The target is a CENP-V/GFA domain-containing protein from Roseobacteraceae.

Target sequence: MEELNGRCLCGQVTWTSEGTVLWSGICHCESCRRANAAPMVPFFGVPRAELRINGRLSTYASSVGVERGFCAECGAPVYYKNEKWPEETHLMSLTLDDPNRVPPREHYHWAERVVWEGGAAFLPKHDASAETTK

Starting nanobody, numbered sequentially along the chain: QVQLQESGGGLVQAGGSLRLSCTTSGFTIGPYYESWFRQAPGEEREFVGAILVARGSTYYADSVKGRFTISRDNAKNTFYLQMNSLKTEDTAVYYCAARVSGRGGFFSSYYWGQGTQVTVSS

Backbone model:
Amino acid sequence: MEELNGRCLCGQVTWTSEGTVLWSGICHCESCRRANAAPMVPFFGVPRAELRINGRLSTYASSVGVERGFCAECGAPVYYKNEKWPEETHLMSLTLDDPNRVPPREHYHWAERVVWEGGAAFLPKHDASAETTK
Amino acid sequence: QVQLQESGGGLVQAGGSLRLSCTTSGFTIGPYYESWFRQAPGEEREFVGAILVARGSTYYADSVKGRFTISRDNAKNTFYLQMNSLKTEDTAVYYCAARVSGRGGFFSSYYWGQGTQVTVSS
């Protein structure tokens, strides 16, 4: 399998995984929504033995046995670890250099979803302007 | 039905070695991870190490890294915990465990063995 790579927003935190994907999905739970300030969060599991993370991370123990890692400089969420599954680390999918490499396959905690997200496809759509941003 | 059976526990002096075995049977879909945990009296169950079945890569708790090694024998449906340089604090009931893919990909319950006692005397 081909190596997977990712980074935070500012580039100070990077990660590399050997390419094994244990599972991939979208979490709707309140904790993930608040940690990422998003209505839903794509994330995927990789073996801890195959993952290397470099750079300055900060961590938050959001509940017993849970650790959430984020960039100490830009605050971008990077990973989630739970002692219930000590063999794996969960990575925020949108930290991937190419987010199309690991598409989600399932929704998790669907019952906790934000009510309006199902209608998002019907909202008016505007193309990006000629200006670009990072 | 799914069964995991530990063997190889016993009494050993500090500094000694012991090898535990876990024989698995009854899996319709083979496990992702084959793991070892331990529990000392009055303590919570502690992760010891695991092997990712498909790739053979291993991961260990800091307290045992460098002293314990996990391996497997595909032909025998058996995986092992080799314990070297044993310390009295390694005394515990050791459990083998396995994880399989669940419905939806995120279901990750362990199947557990019944445990085997390891006692390390000074």

All structures and binding effects described here are computed predictions, and none has been measured.

## Variant 1

Binding by the Y33->F, F106->M variant is predicted to far surpass that of the starting nanobody. In CDR1, F33 gives up the tyrosine's hydrogen bond to the backbone of target E87 but still lies against that residue, and it adds contacts with target L22 and P47. In CDR3, F106 rests only on target Y108, whereas M106 also reaches W23, F43 and W85 and forms a backbone hydrogen bond to W85. Both substitutions plausibly improve nonpolar packing, though their shares cannot be separated. This variant becomes the template, the design on which further substitutions are made.

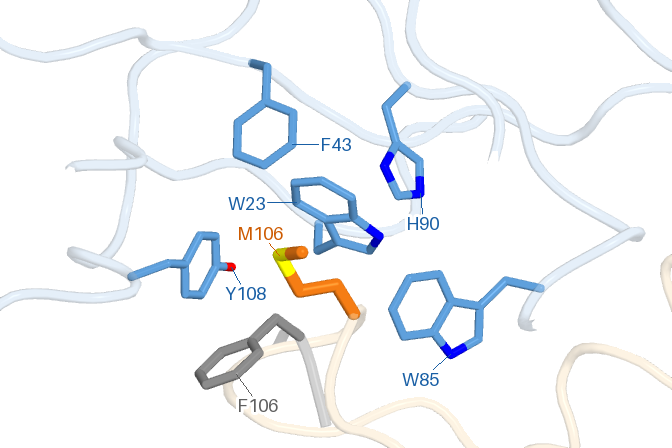
F106->M beside target W23, F43, W85, H90 and Y108, with the old side chain gray, the new one orange and target residues blue. These views use one predicted model apiece and draw its polar contacts as dashes; the text counts only contacts that most of the models share.

## Variant 2

Here is the prediction for G105->M with F107->V: binding is down from the template. Binder G105 grazes target W23, E106 and Y108, and F107 leans on Y108, but neither replacement keeps a stable contact. Losing the aromatic ring may be part of the cost.

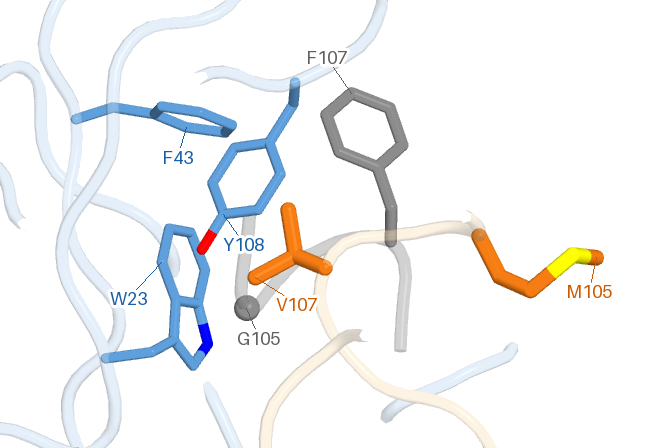
G105->M and F107->V near target W23, F43 and Y108, with the old binder overlaid on the new pose.

## Variant 3

One would expect the R99->W, G104->N variant to bind far more weakly than the template. Binder R99 lies against target W85 and forms salt bridges with E87 and E88, while G104 only brushes target E106 and Y108. The variant cannot be placed reliably on the target, possibly because tryptophan offers those glutamates no positive charge.

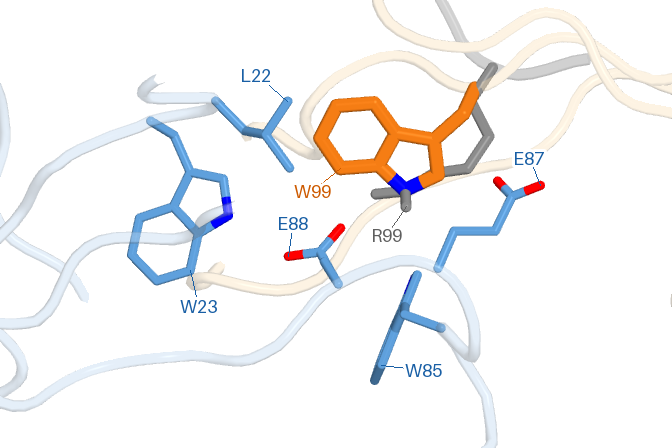
R99->W with target W85, E87 and E88.

## Variant 4

Binding by the T58->S variant is predicted to trail that of the template. This CDR2 position makes only glancing contact with target A49, with or without threonine's methyl group. Binder M106 loses its contact with target Y108, but nothing at position 58 itself explains the decline.

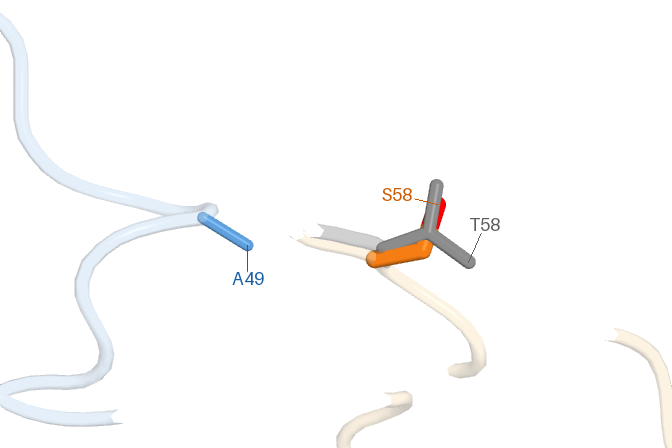
T58->S next to target A49.

## Variant 5

For S35->Y with R55->M, predicted binding is sharply down. In the template, S35 hydrogen bonds to target E87, and R55 forms salt bridges with target E18 and E50. The variant has no dependable binding geometry. Tyrosine may be too large for the serine's site and methionine cannot pair with acids, so either could be responsible.

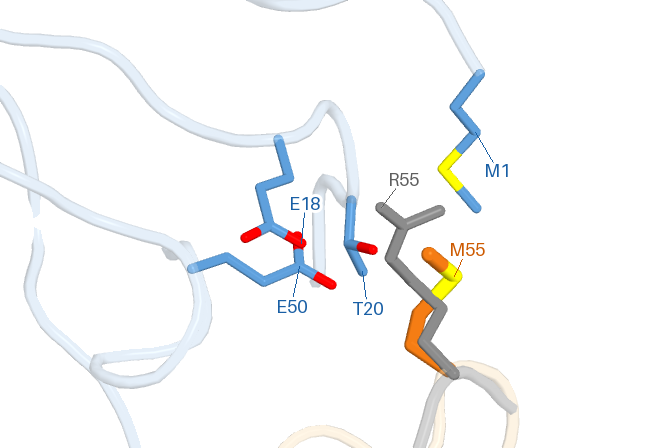
R55->M near target E18, T20 and E50, with the variant overlaid on the template's pose.

## Variant 6

One would expect the G105->P, F107->Y variant to bind about as tightly as the template. Unlike the glycine, P105 sits firmly against target W23, W85 and H90. However, Y107 only skims target Y108, where F107 rests, and binder M106 loses target W23 and F43. Gains and losses appear to cancel, and the template is kept.

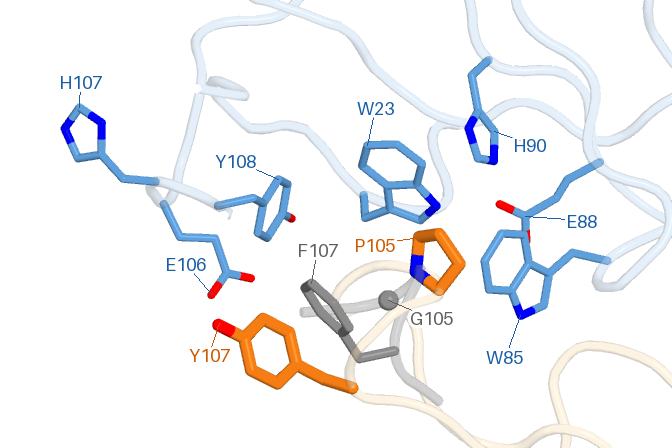
G105->P and F107->Y near target W23, W85, H90 and Y108, with the old binder overlaid on the new pose.

## Variant 7

Binding by the L52->E, R99->D variant is predicted to fall far below that of the template. Binder L52 packs against target P47 and E50, and R99 pairs with target E87 and E88. No trustworthy complex emerges, but repulsion is a reasonable inference, since each substitution puts a carboxylate beside acidic target residues.

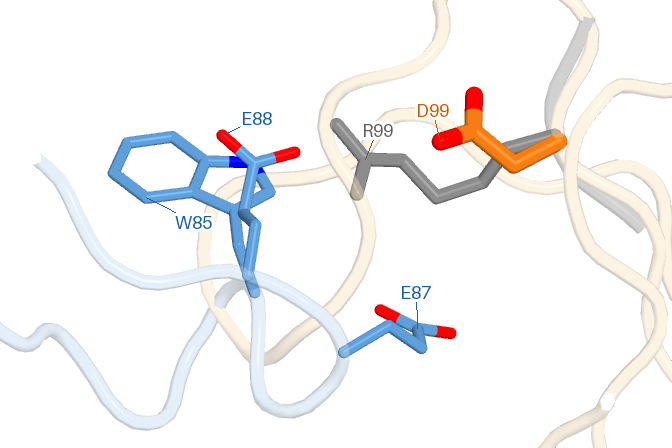
R99->D near target W85, E87 and E88, with the variant overlaid on the template's pose.

## Variant 8

The prediction for R55->E with Y110->Q is that binding is steeply down. Reversing the charge at position 55 removes the salt bridges to target E18 and E50, leaving a contact with M1. Binder Q110 hydrogen bonds to the backbone of target K84 but lacks the tyrosine's hydrogen bond and packing with E87. The whole nanobody shifts, and its A50, L52 and Y59 lose contacts too.

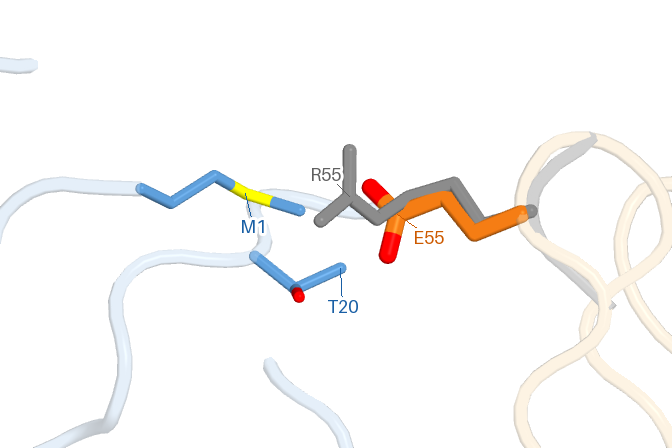
R55->E near target M1 and T20, with the old binder overlaid on the new pose.

## Variant 9

One would expect the Y32->T variant to bind more tightly than the template. In CDR1, Y32 rests on target L22, which the smaller threonine hardly reaches, so the contacts do not account for the gain. T32 joins F33 and M106 in the new template.

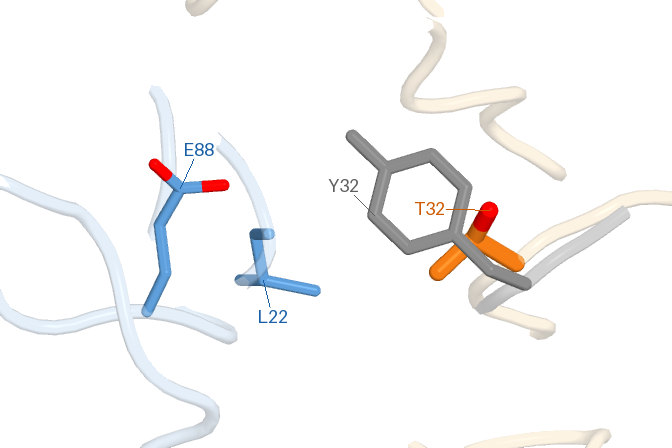
Y32->T with target L22 and E88.

## Variant 10

Binding by the T58->M, R99->W variant is predicted to lag far behind that of the template, and its position on the target is uncertain. Binder T58 has only a marginal contact with target A49 to lose, whereas R99 engages target W85, E87 and E88. The shared result with variant 3 points toward R99->W, although neither variant isolates it.

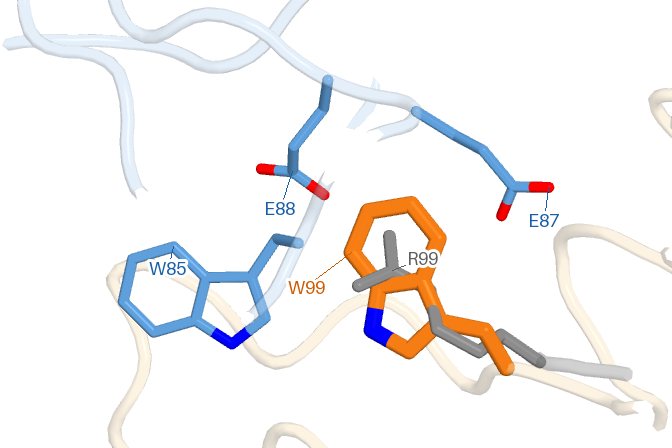
R99->W beside target W85, E87 and E88.

## Variant 11

Here is the prediction for L52->Y with S57->F: binding is down by a wide margin. Binder Y52 keeps the leucine's contact with target P47 and trades E50 for T20 and L22. Binder F57 presses on target E18 and E50, where serine only grazes A49 and E50, and binder R55 stops packing against E50. The added rings may crowd the acidic patch that R55 uses.

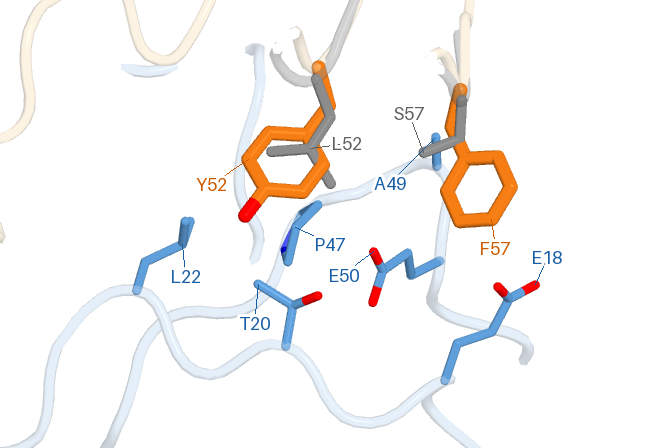
L52->Y and S57->F among target E18, T20, L22, P47 and E50.

## Variant 12

One would expect the S57->D variant to bind far more weakly than the template. A neutral serine at the edge of target A49 and E50 gives way to a negative charge close to E50. Binder A50 and Y59 also lose their contacts with target E87 and R48, respectively. Repulsion is the likely cause, so even a lightly engaged position can constrain charge.

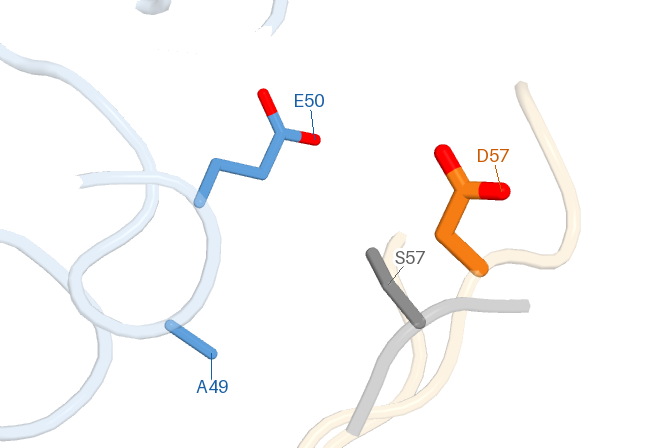
S57->D beside target A49 and E50.

## Variant 13

Binding by the F33->L, M106->Y variant is predicted to fall far short of the template's. In the template, F33 lies on target L22, P47 and E87, and M106 sits among target W23, F43, W85 and H90. The variant's contacts cannot be assigned with confidence. Leucine may cover its patch poorly, or a rigid tyrosine may fit badly among the target's rings.

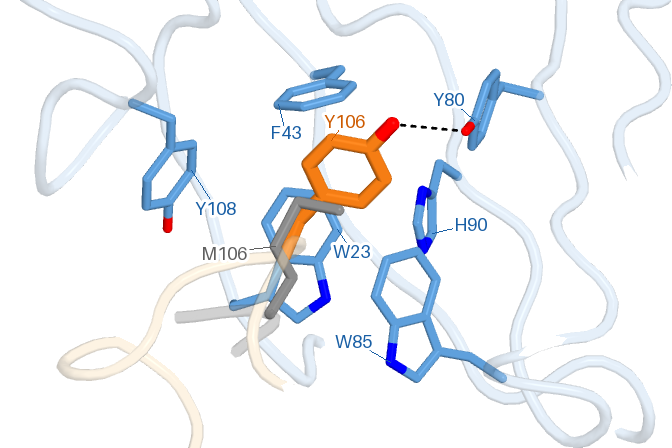
M106->Y among target W23, F43, W85 and H90.

## Variant 14

For F33->Y with R99->H, computed binding is heavily down, and no reliable arrangement is found. Y33 returns a hydroxyl to the ring that packs against target L22 and P47. Histidine, shorter than arginine and mostly neutral, is unlikely to maintain the salt bridges to target E87 and E88. Both may contribute.

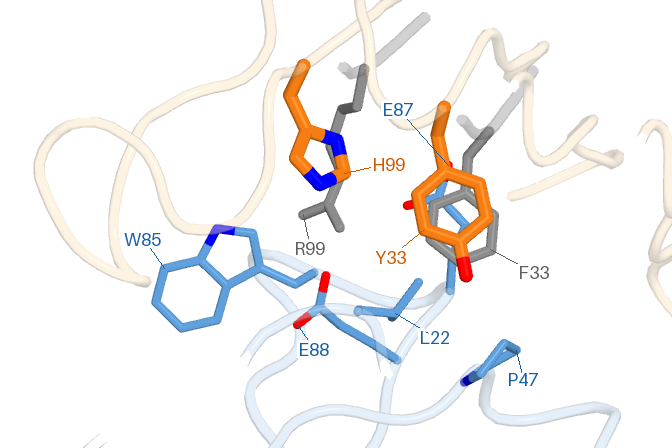
F33->Y and R99->H with target L22, P47, W85, E87 and E88.

## Variant 15

One would expect the G30->P, M106->P variant to bind more tightly than the template. Position 30 has no lasting target contact before or after. Binder P106 keeps target W23 and exchanges F43, W85 and H90 for Y108. Nearby, binder F107 moves from target Y108 onto Y80 and W85, and binder S101 gains a hydrogen bond to target E88. Proline restricts the backbone, so either substitution may steady its loop in a favorable shape. Both enter the template.

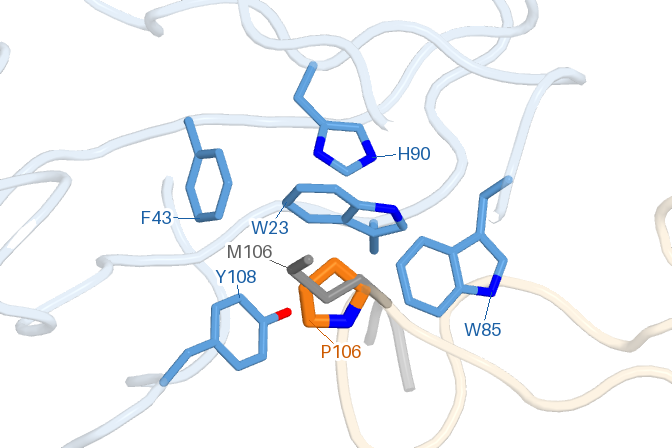
M106->P with target W23, F43, W85, H90 and Y108.

## Variant 16

Binding by the F107->I variant is predicted to trail that of the template. Binder F107 nestles against target Y80, W85 and H90, while isoleucine merely brushes W85. New backbone hydrogen bonds from binder G105 and P106 do not compensate. This lone substitution suggests that the site needs a ring's reach and flat face as well as hydrophobicity.

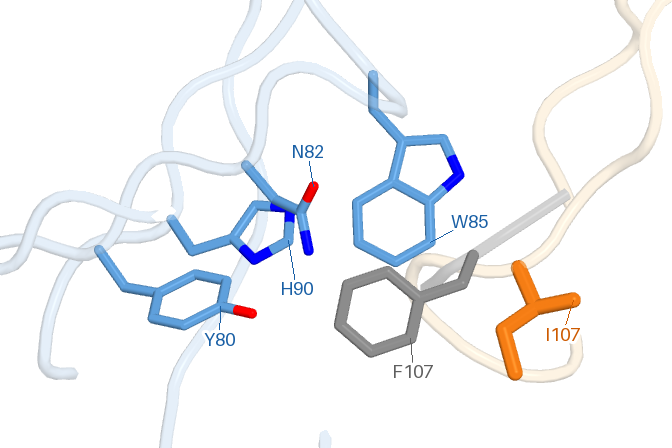
F107->I near target Y80, N82, W85 and H90.

## Variant 17

Here is the prediction for Y59->F with G102->S: binding is down. Binder F59 retains the packing against target R48 and A49, and position 102 stays at the fringe of target L22 and W23. Elsewhere, binder L52 and P106 gain contacts, but S101 loses its hydrogen bond to target E88 and F107 leaves target Y80 and H90. Replacing the glycine may reshape CDR3, though the missing tyrosine hydroxyl could also matter.

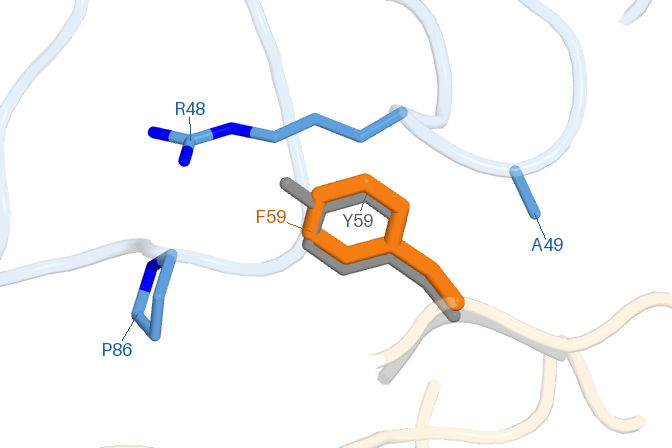
Y59->F with target R48, A49 and P86.

## Variant 18

One would expect the S101->V, F107->Y variant to bind about as tightly as the template. Valine cannot keep the serine's hydrogen bond to target E88. Binder Y107 stays on target W85 and swaps Y80 and H90 for a hydrogen bond to H109. New backbone hydrogen bonds from CDR3 to target E106 and W85 may offset the losses. The template is unchanged.

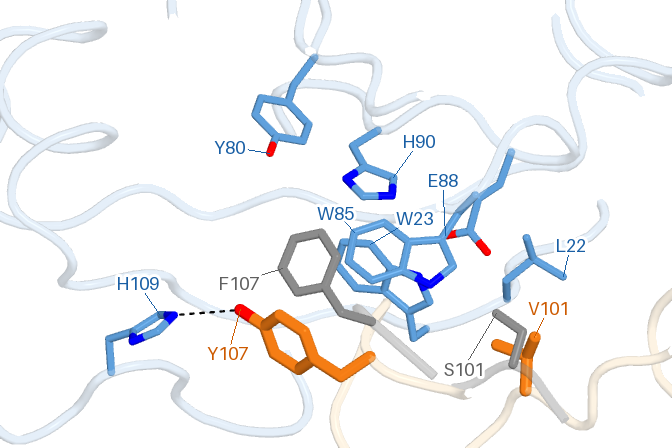
F107->Y and S101->V with target Y80, W85, E88, H90 and H109.

## The final design and the target's preferences

Variant 15 ranks best overall and is predicted to bind far more tightly than the starting nanobody. It carries G30->P, Y32->T, Y33->F and F106->P.

Final sequence: QVQLQESGGGLVQAGGSLRLSCTTSGFTIPPTFESWFRQAPGEEREFVGAILVARGSTYYADSVKGRFTISRDNAKNTFYLQMNSLKTEDTAVYYCAARVSGRGGPFSSYYWGQGTQVTVSS

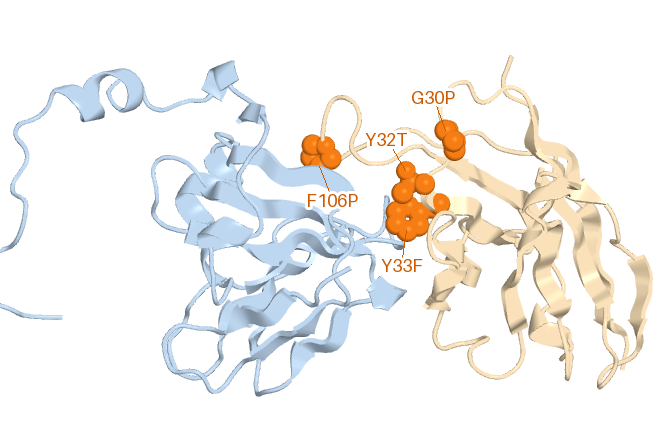
The final complex, with the target pale blue, the binder pale orange and side chains that differ from the start as orange spheres.

The predictions favor a binder that surrounds the target's K84 to E88 segment. Binder R99 supplies positive charge to E87 and E88, the hydroxyls of S35 and Y110 bond to E87, and framework F37 and F47 cover P86. Binder R55 pairs with another acidic patch, target E18 and E50, while Y59 lies along target R48 and A49.

On the nonpolar surfaces, they favor binder F33 and L52 against target P47, and an aromatic ring, phenylalanine or tyrosine, at 107. Designs with proline or methionine at 106, beside target W23, fare better than those with an aromatic residue there, although that position never changes alone. Threonine is preferred to tyrosine at 32.

The predictions argue against an acid at binder position 57, an aliphatic residue at 107, serine at 58, and large rings at 52 and 57 together. Both arginines are best kept: every variant replacing R55 or R99, always alongside another substitution, is predicted to bind far more weakly.